# An antibody Fv against a Domibacillus DUF2007 domain-containing protein

The antibody covers a helical face of the Domibacillus DUF2007 domain-containing protein, together with the following loop and part of a strand. All structures and binding effects described here come from computation, not measurement.

Target: MSFESIKMLLEFMQHHRSTEIIYTFKNNNHPVAIVSLKNIGIIQIIFSQLPHEISYYHDADEAASVIDKLIN

Starting Fv: VH: EVQLVESGGNLVQPGGSLRLSCEVSGFTIDDYPFSWVRQAPGQGLEWLSIIVVEDFTYYAESVKDRFTISRPDSKNTLYLQMNSLRAEDTGTYFCARLGFGHPLSFDVWGQGTTVTVSS VL: DIQMTQSPSSLSASVGDRVTITCQASQDVDDDVNWYQQKPGKAPKLLIYGASSLYTGVSSKFSGSGSGTHFTLTISSLQPEDIATYYCQQYLSATPSFGGGTKVEIK

The predicted pose of the binder on its target:
């Protein structure tokens, strides 16, 4: 999945006011990050690698860069 | 130049199956969401489905469990698999690209392909 | 589901007339409303996005306004090339929906 596809998915999630959208990114069929929205438009990334760190992003471009490194 | 070209529309019997194709050129297909939108003869537009990424799709209730949108990696082609076809599925089927920006909108459309479901 | 109700369903006007088309949402959709033009036998074309923003290359005779539940599309001076059906569309929900359309004809 390209950087552009990751960014597109995050922007789609941010646009729709649903807070129930959760997406799991995988590398070689192995979960690496779980992404959801907190508050309107704040991207939460939960990393699957121990200790399961959590990061927050306002910017889809920045969040997509982090995810791109995990899956590519 | 950005283009969408639909194909695969045909005459089919009720209960039959048909696969529509949308060939994409002038941009990278994986960078955009895509939808299928249909229009029965003399009627308005009806949104059917969207694919955002391969495993992230939504469907209208009228076609849920009968239609499947897909985007295989090896082609610049979007598909709509239509099963258990009914007379009310008759119409012109458009593929449309969802443009990035605020708000989201269908900024590029194909010319459509015609499906007729009749015995 | 968010329903979009257009009115009128059809209208006839003279060349040069100002034409106004309305669209009503069943719930608050902010400004997440788009307008499309479809000429007979053709695919739809995007005119207005975000209730009021003009899409690239679209004539400034088209304008949109509204927020919440009430939206309008205005054609400032109707010309023969504007014969078409016009659709509003909400995209606040992940499952967009179109209005029923407004056919515009010239007397």
């Amino acid at each position: 999945m390209s950087f552009e596809s990751i960014k597109m998915l995050l922007e789609f999630m941010q646009h729709h006011r649903s807070t129930e959208i959760i997406y799991t990114f995988k590398n070689n069929n192995h979960p690496v990050a779980i992404v959801s929205l907190k508050n309107i438009g704040i991207i939460q990334i939960i990393f699957s690698q121990l200790p399961h760190e959590i990061s927050y992003y306002h910017d889809a471009d920045e969040a997509a860069s982090v995810i791109d490194k995990l899956i590519n | 130049e950005v283009q969408l070209v639909e194909s695969g529309g045909n005459l089919v019997q009720p209960g039959g199956s048909l696969r529509l194709s949308c060939e994409v050129s002038g941009f990278t297909i994986d960078d955009y969401p895509f939808s299928w939108v249909r229009q029965a003869p003399g009627q308005g537009l009806e949104w059917l489905s969207i694919i955002v990424v391969e495993d992230f799709t939504y469907y209208a209730e009228s076609v849920k469990d009968r239609f499947t949108i897909s985007r295989p990696d090896s082609k610049n082609t979007l598909y709509l698999q239509m099963n258990s076809l009914r007379a009310e599925d008759t119409g012109t089927y458009f593929c449309a690209r969802l443009g990035f920006g605020h708000p989201l909108s269908f900024d590029v459309w194909g010319q459509g392909t015609t499906v007729t479901v009749s015995s | 589901d968010i329903q979009m109700t257009q009115s009128p369903s059809s209208l006839s006007a003279s060349v040069g007339d100002r034409v106004t088309i309305t669209c009503q949402a069943s719930q608050d959709v902010d400004d997440d409303v788009n307008w499309y033009q479809q000429k007979p036998g053709k695919a739809p074309k995007l005119l207005i996005y975000g209730a009021s923003s003009l899409y690239t290359g679209v004539s400034s005779k088209f304008s949109g306004s509204g927020s919440g539940t009430h939206f309008t599309l205005t054609i400032s001076s109707l010309q023969p090339e504007d014969i078409a059906t016009y659709y509003c569309q909400q995209y606040l929900s992940a499952t967009p929906s179109f209005g029923g359309g407004t056919k515009v004809e010239i007397k």

Numbering is sequential along each chain. The heavy chain lies over target M8, L9, F12, I21 and Y23, while the light chain reaches target H15, H16 and R17. Each step modifies the incumbent, the best design so far, and is compared with it.

## Step 1: heavy-chain D31H and F56L

Heavy-chain D31 grazes target S2, E4, S5 and M8, while heavy-chain F56 rests against target L9, F12, I21 and Y23. The variant outperforms the start in silico and becomes the incumbent. The histidine packs against target E4, and the leucine keeps I21 and Y23. Removing an acid near a glutamate may help, as may the smaller hydrophobe.

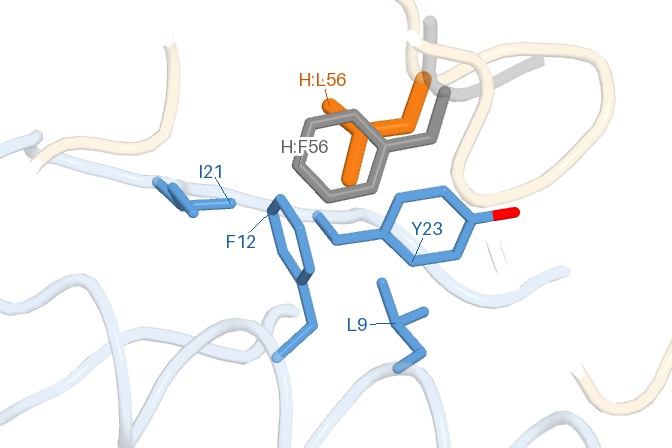
Heavy-chain F56L beside target L9, F12, I21 and Y23, with the old side chain gray, the new one orange and the target's residues blue. Throughout, dashed lines are the polar contacts of just the one model drawn; the text counts only contacts that most of the models share.

## Step 2: heavy-chain Y58F

The tyrosine only brushes target F12, T19 and I21. Predicted affinity rises, and the substitution is kept. Phenylalanine packs against these same residues, probably because a ring without a hydroxyl settles more easily onto this largely nonpolar patch.

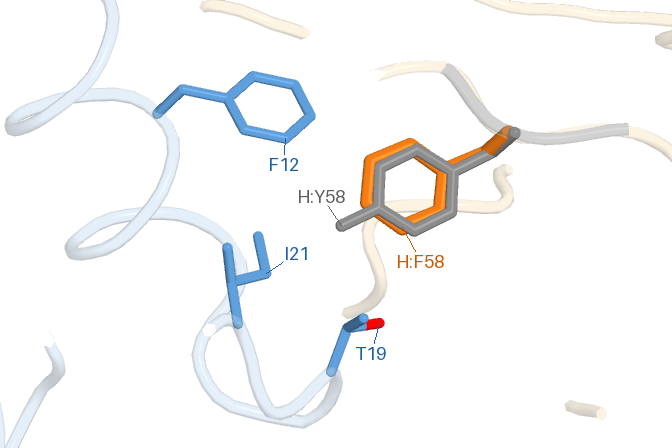
Heavy-chain Y58F with target F12, T19 and I21.

## Step 3: heavy-chain H31K and P33T

Heavy-chain H31 contacts target E4, and heavy-chain P33 contacts target M8. This pair underperforms in silico and is dropped. Lysine still meets target E4, but threonine shifts to F12, and light-chain D30 and D32 lose their salt bridges to target R17. Such distant losses suggest a shifted pose.

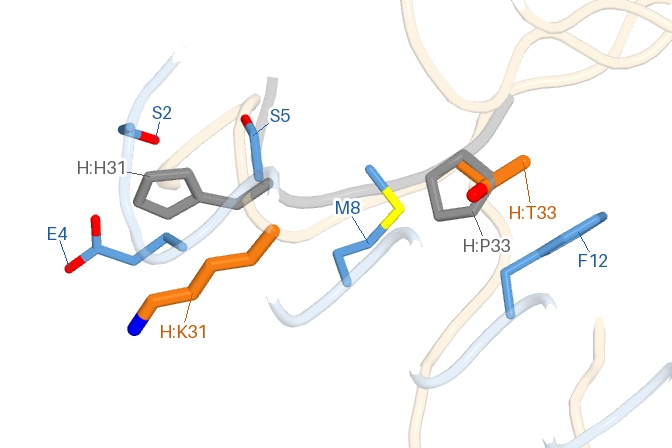
Heavy-chain H31K and P33T with target S2, E4, S5, M8 and F12.

## Step 4: heavy-chain D55Y and P103V

Heavy-chain D55 hydrogen-bonds to target Y23, whereas heavy-chain P103 has no lasting contact. Predicted affinity holds roughly level, so the incumbent stays. The tyrosine loses hold of the target, while valine reaches target M8, E11 and F12 and bonds to H16 through its backbone. Gain and loss may cancel.

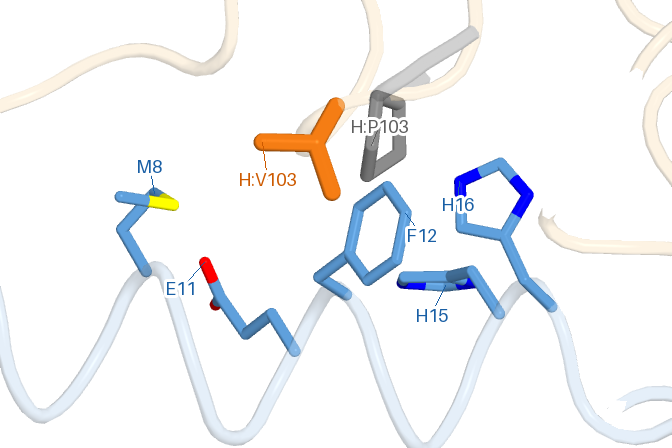
Heavy-chain P103V with target M8, E11, F12, H15 and H16.

## Step 5: heavy-chain D30T and Y32I

The backbone of heavy-chain D30 bonds to target S5, and heavy-chain Y32 skims target M8. Predicted affinity falls sharply, and both substitutions are discarded. Threonine loses that bond, isoleucine makes no stable contact, and light-chain L92 loses backbone pairing with target R17 and S18. The altered heavy-chain loop may seat the whole Fv differently.

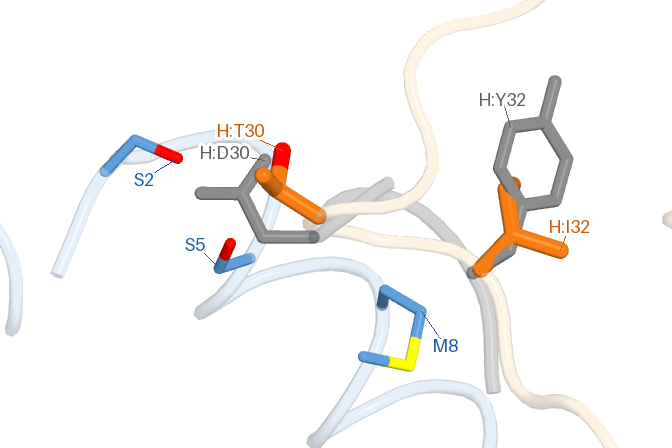
Heavy-chain D30T and Y32I with target S2, S5 and M8.

## Step 6: heavy-chain D30N and L56E

Heavy-chain D30 bonds to target S5, and heavy-chain L56 lies against target I21 and Y23. The variant underperforms badly in silico and is set aside. No reliable bound arrangement emerges. Burying glutamate on a hydrophobic patch is a plausible cause, though the asparagine may contribute.

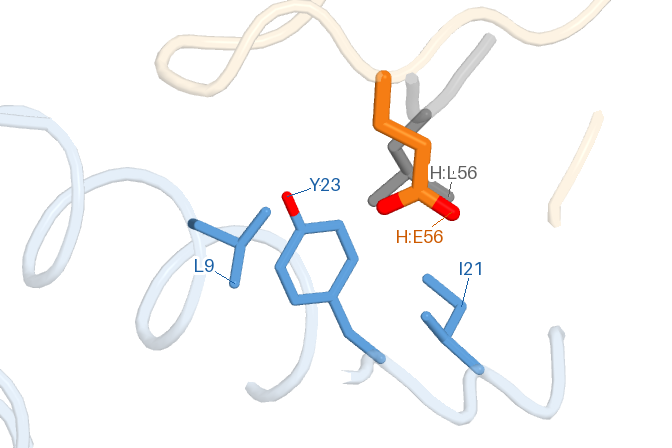
Heavy-chain L56E laid onto the earlier design's pose, with target L9, I21 and Y23.

## Step 7: heavy-chain H31D and E54P

Heavy-chain H31 packs against target E4, while heavy-chain E54 has no persistent partner. The pair ties with the incumbent in silico and is not adopted. Proline stays out of contact. The restored aspartate sits near the like charge of target E4 but hydrogen-bonds to S5, perhaps offsetting the repulsion.

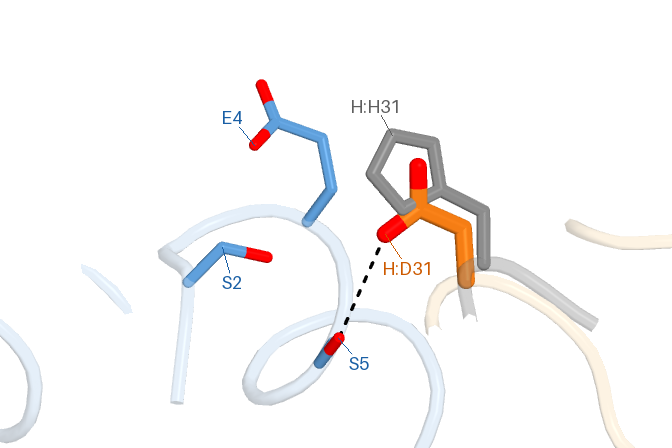
Heavy-chain H31D with target S2, E4 and S5.

## Step 8: heavy-chain D55V and P103D

Heavy-chain D55 both packs against and bonds to target Y23, while heavy-chain P103 remains unengaged. Predicted affinity falls, leaving the incumbent in place. Valine scarcely reaches target Y23, and heavy-chain L56 loses it too. The new aspartate meets target H15, apparently without making up for the loosened grip.

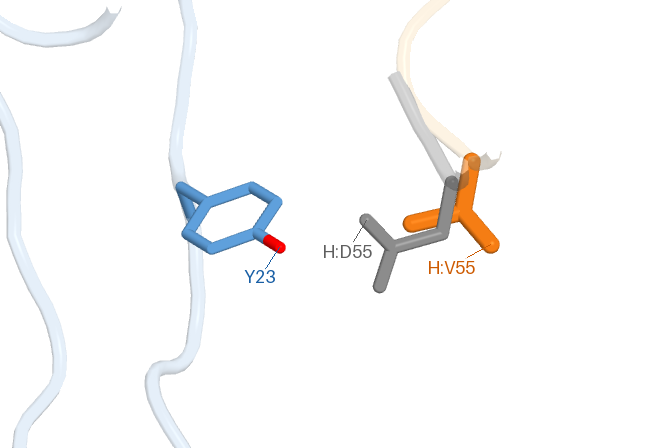
Heavy-chain D55V with target Y23.

## Step 9: light-chain L92G

The leucine packs against target R17 and S18 and pairs with their backbone. Predicted affinity is essentially unchanged, and the incumbent stands. Glycine keeps no steady contact, but heavy-chain F100 now meets target F12 and H15. Rearrangement may compensate, or the leucine's contacts may be worth little.

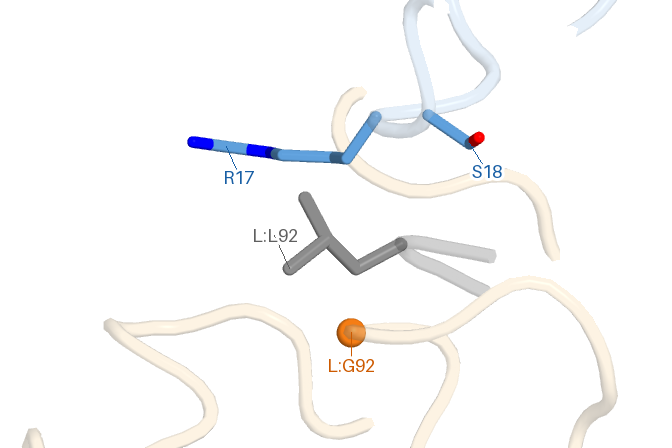
Light-chain L92G with target R17 and S18.

## Step 10: heavy-chain F100G and L104T

In the incumbent, heavy-chain F100 has no stable contact and heavy-chain L104 touches target H16. The variant outperforms it by a wide margin in silico and takes its place. Glycine stays out of contact, threonine packs against target H15, and heavy-chain P103 now meets target E11 and bonds to H16 through its backbone. Less bulk probably lets this loop settle onto the helix, although the substitutions' separate shares are unknown.

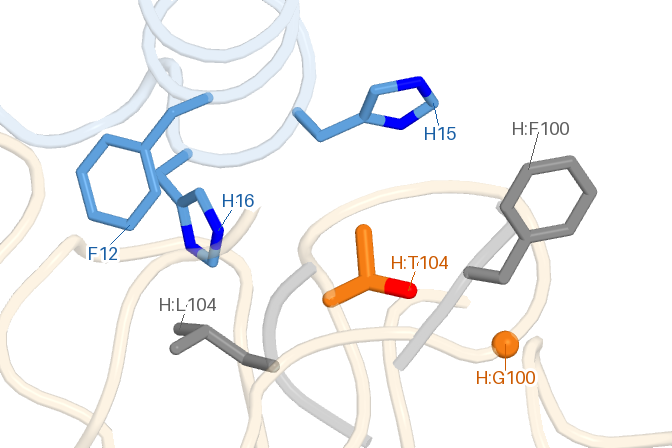
Heavy-chain F100G and L104T with target F12, H15 and H16.

## Step 11: heavy-chain P33N and L56Y

Heavy-chain P33 now covers target M8 and F12, and heavy-chain L56 covers target L9, I21 and Y23. Predicted affinity falls steeply, so neither substitution survives. Tyrosine keeps the leucine's partners, but asparagine only grazes the proline's, and heavy-chain P103 leaves target E11 and F12. A polar amide may suit this surface poorly, or the larger ring may displace the helix.

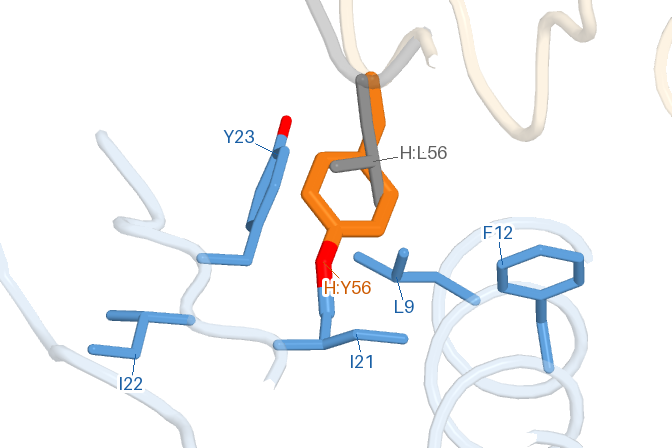
Heavy-chain L56Y with target L9, F12, I21, I22 and Y23.

## Step 12: heavy-chain L98D and light-chain D30Q

Heavy-chain L98 lightly touches target F12, and light-chain D30 forms a salt bridge with target R17. The combination underperforms in silico and is rejected. Glutamine offers target R17 only a hydrogen bond, the new aspartate skims F12 and H16, and heavy-chain P103 loses its grip on E11, F12 and H16. A charge beside the nonpolar center could be disruptive.

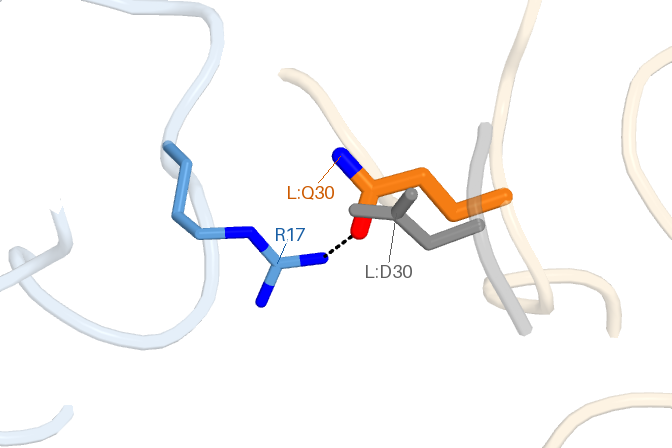
Light-chain D30Q with target R17.

## Step 13: heavy-chain T104Q

The threonine sits against target H15. Predicted affinity falls, and threonine is retained. Glutamine keeps that contact and adds a hydrogen bond to target H16, yet heavy-chain P103 lets go of E11, F12 and H16. Like the earlier leucine, this larger side chain seems to keep its neighbor from seating.

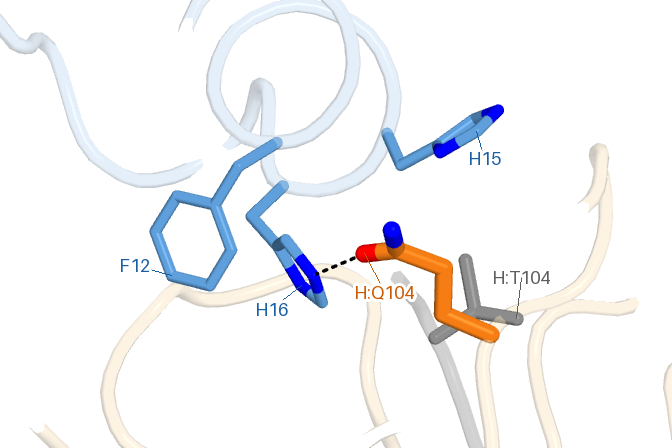
Heavy-chain T104Q with target F12, H15 and H16.

## Step 14: heavy-chain I50L and light-chain D30A

Heavy-chain I50 packs against target F12, and light-chain D30 pairs with target R17. The variant performs comparably in silico, and the incumbent remains. Leucine preserves the packing, while alanine barely reaches the arginine. This salt bridge appears dispensable, which points tentatively to heavy-chain L98D as the cost in step 12.

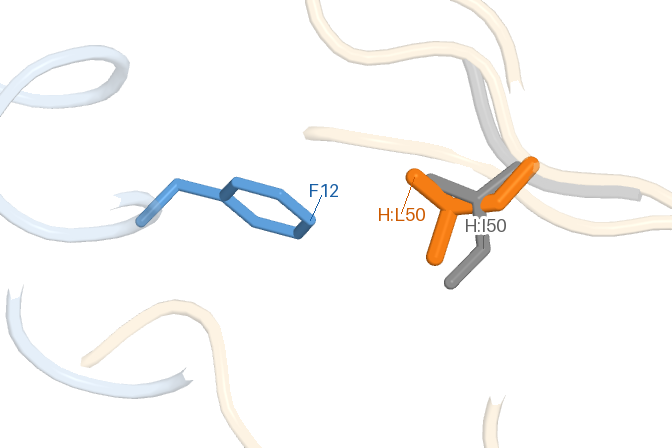
Heavy-chain I50L with target F12.

## Step 15: heavy-chain D30T and light-chain S93D

Through their backbones, heavy-chain D30 bonds to target S5 and light-chain S93 to target H16 and S18. Predicted affinity hardly moves, and the pair is not carried forward. Threonine keeps its bond, while aspartate bonds to target H16 and packs against S18. Backbone contacts plausibly tolerate new side chains, casting suspicion on heavy-chain Y32I in step 5.

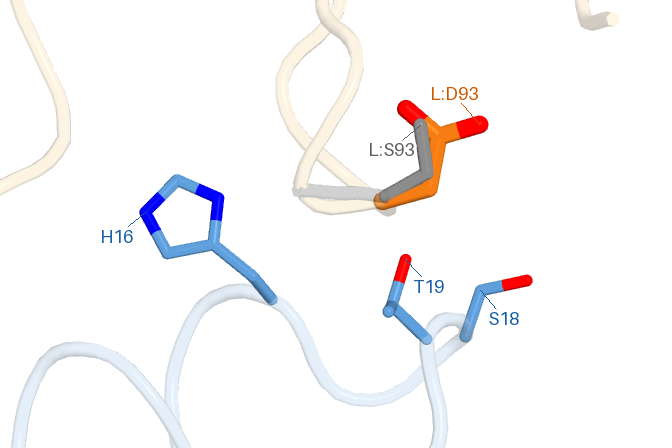
Light-chain S93D with target H16, S18 and T19.

## Step 16: heavy-chain P33V and light-chain A94Y

Heavy-chain P33 rests on target M8 and F12, while light-chain A94 touches target F12 and bonds to T19 through its backbone. The pair underperforms heavily in silico and is discarded. Valine keeps the proline's partners, and tyrosine spreads over target F12, H16, S18, E20 and I21, hydrogen-bonding to E20. However, heavy-chain H102 leaves target H15, and heavy-chain P103 leaves E11 and F12. The bulky ring may wedge the helix away, though losing proline could also matter.

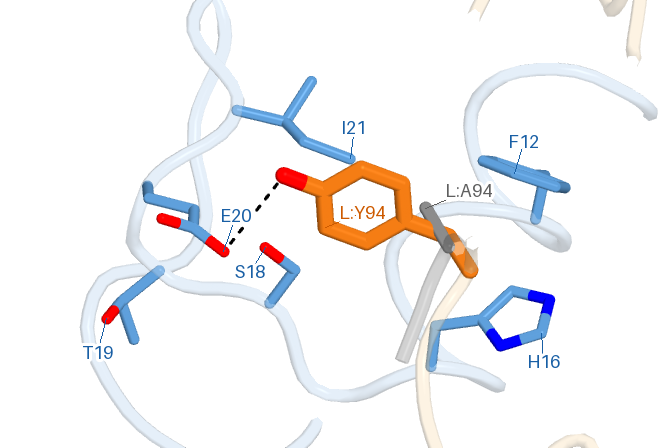
Light-chain A94Y with target F12, H16, S18, T19, E20 and I21.

## What the target wants from a binder

The best design comes from step 10. It carries heavy-chain D31H, F56L, Y58F, F100G and L104T, has a confidently modelled interface, and far outperforms the start in silico.

Final Fv: VH: EVQLVESGGNLVQPGGSLRLSCEVSGFTIDHYPFSWVRQAPGQGLEWLSIIVVEDLTFYAESVKDRFTISRPDSKNTLYLQMNSLRAEDTGTYFCARLGGGHPTSFDVWGQGTTVTVSS VL: DIQMTQSPSSLSASVGDRVTITCQASQDVDDDVNWYQQKPGKAPKLLIYGASSLYTGVSSKFSGSGSGTHFTLTISSLQPEDIATYYCQQYLSATPSFGGGTKVEIK

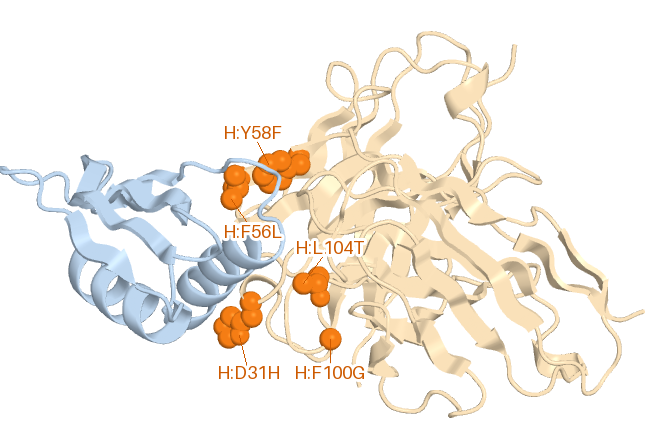
The final complex, with the target pale blue, the binder pale orange and side chains that differ from the start as orange spheres.

The predictions favor nonpolar cover over target M8, L9, F12, I21 and Y23, supplied by heavy-chain P33, I50, V52, V53, L56 and F58, with heavy-chain D55 hydrogen-bonding to Y23 at the edge. They also favor compact heavy-chain G100 and T104, which appear to let P103 seat against target E11, F12 and H16. The light chain holds target H16 through T19 largely by backbone hydrogen bonds, and tolerates changes at its positions 30, 92 and 93.

Variants with charge at heavy-chain 56 or 98, bulk at light-chain 94, or a replacement for heavy-chain Y32 or P33 all lose predicted affinity, although each carries a second substitution. Above all, the predictions discourage adding contacts at the price of lifting heavy-chain P103 off the helix.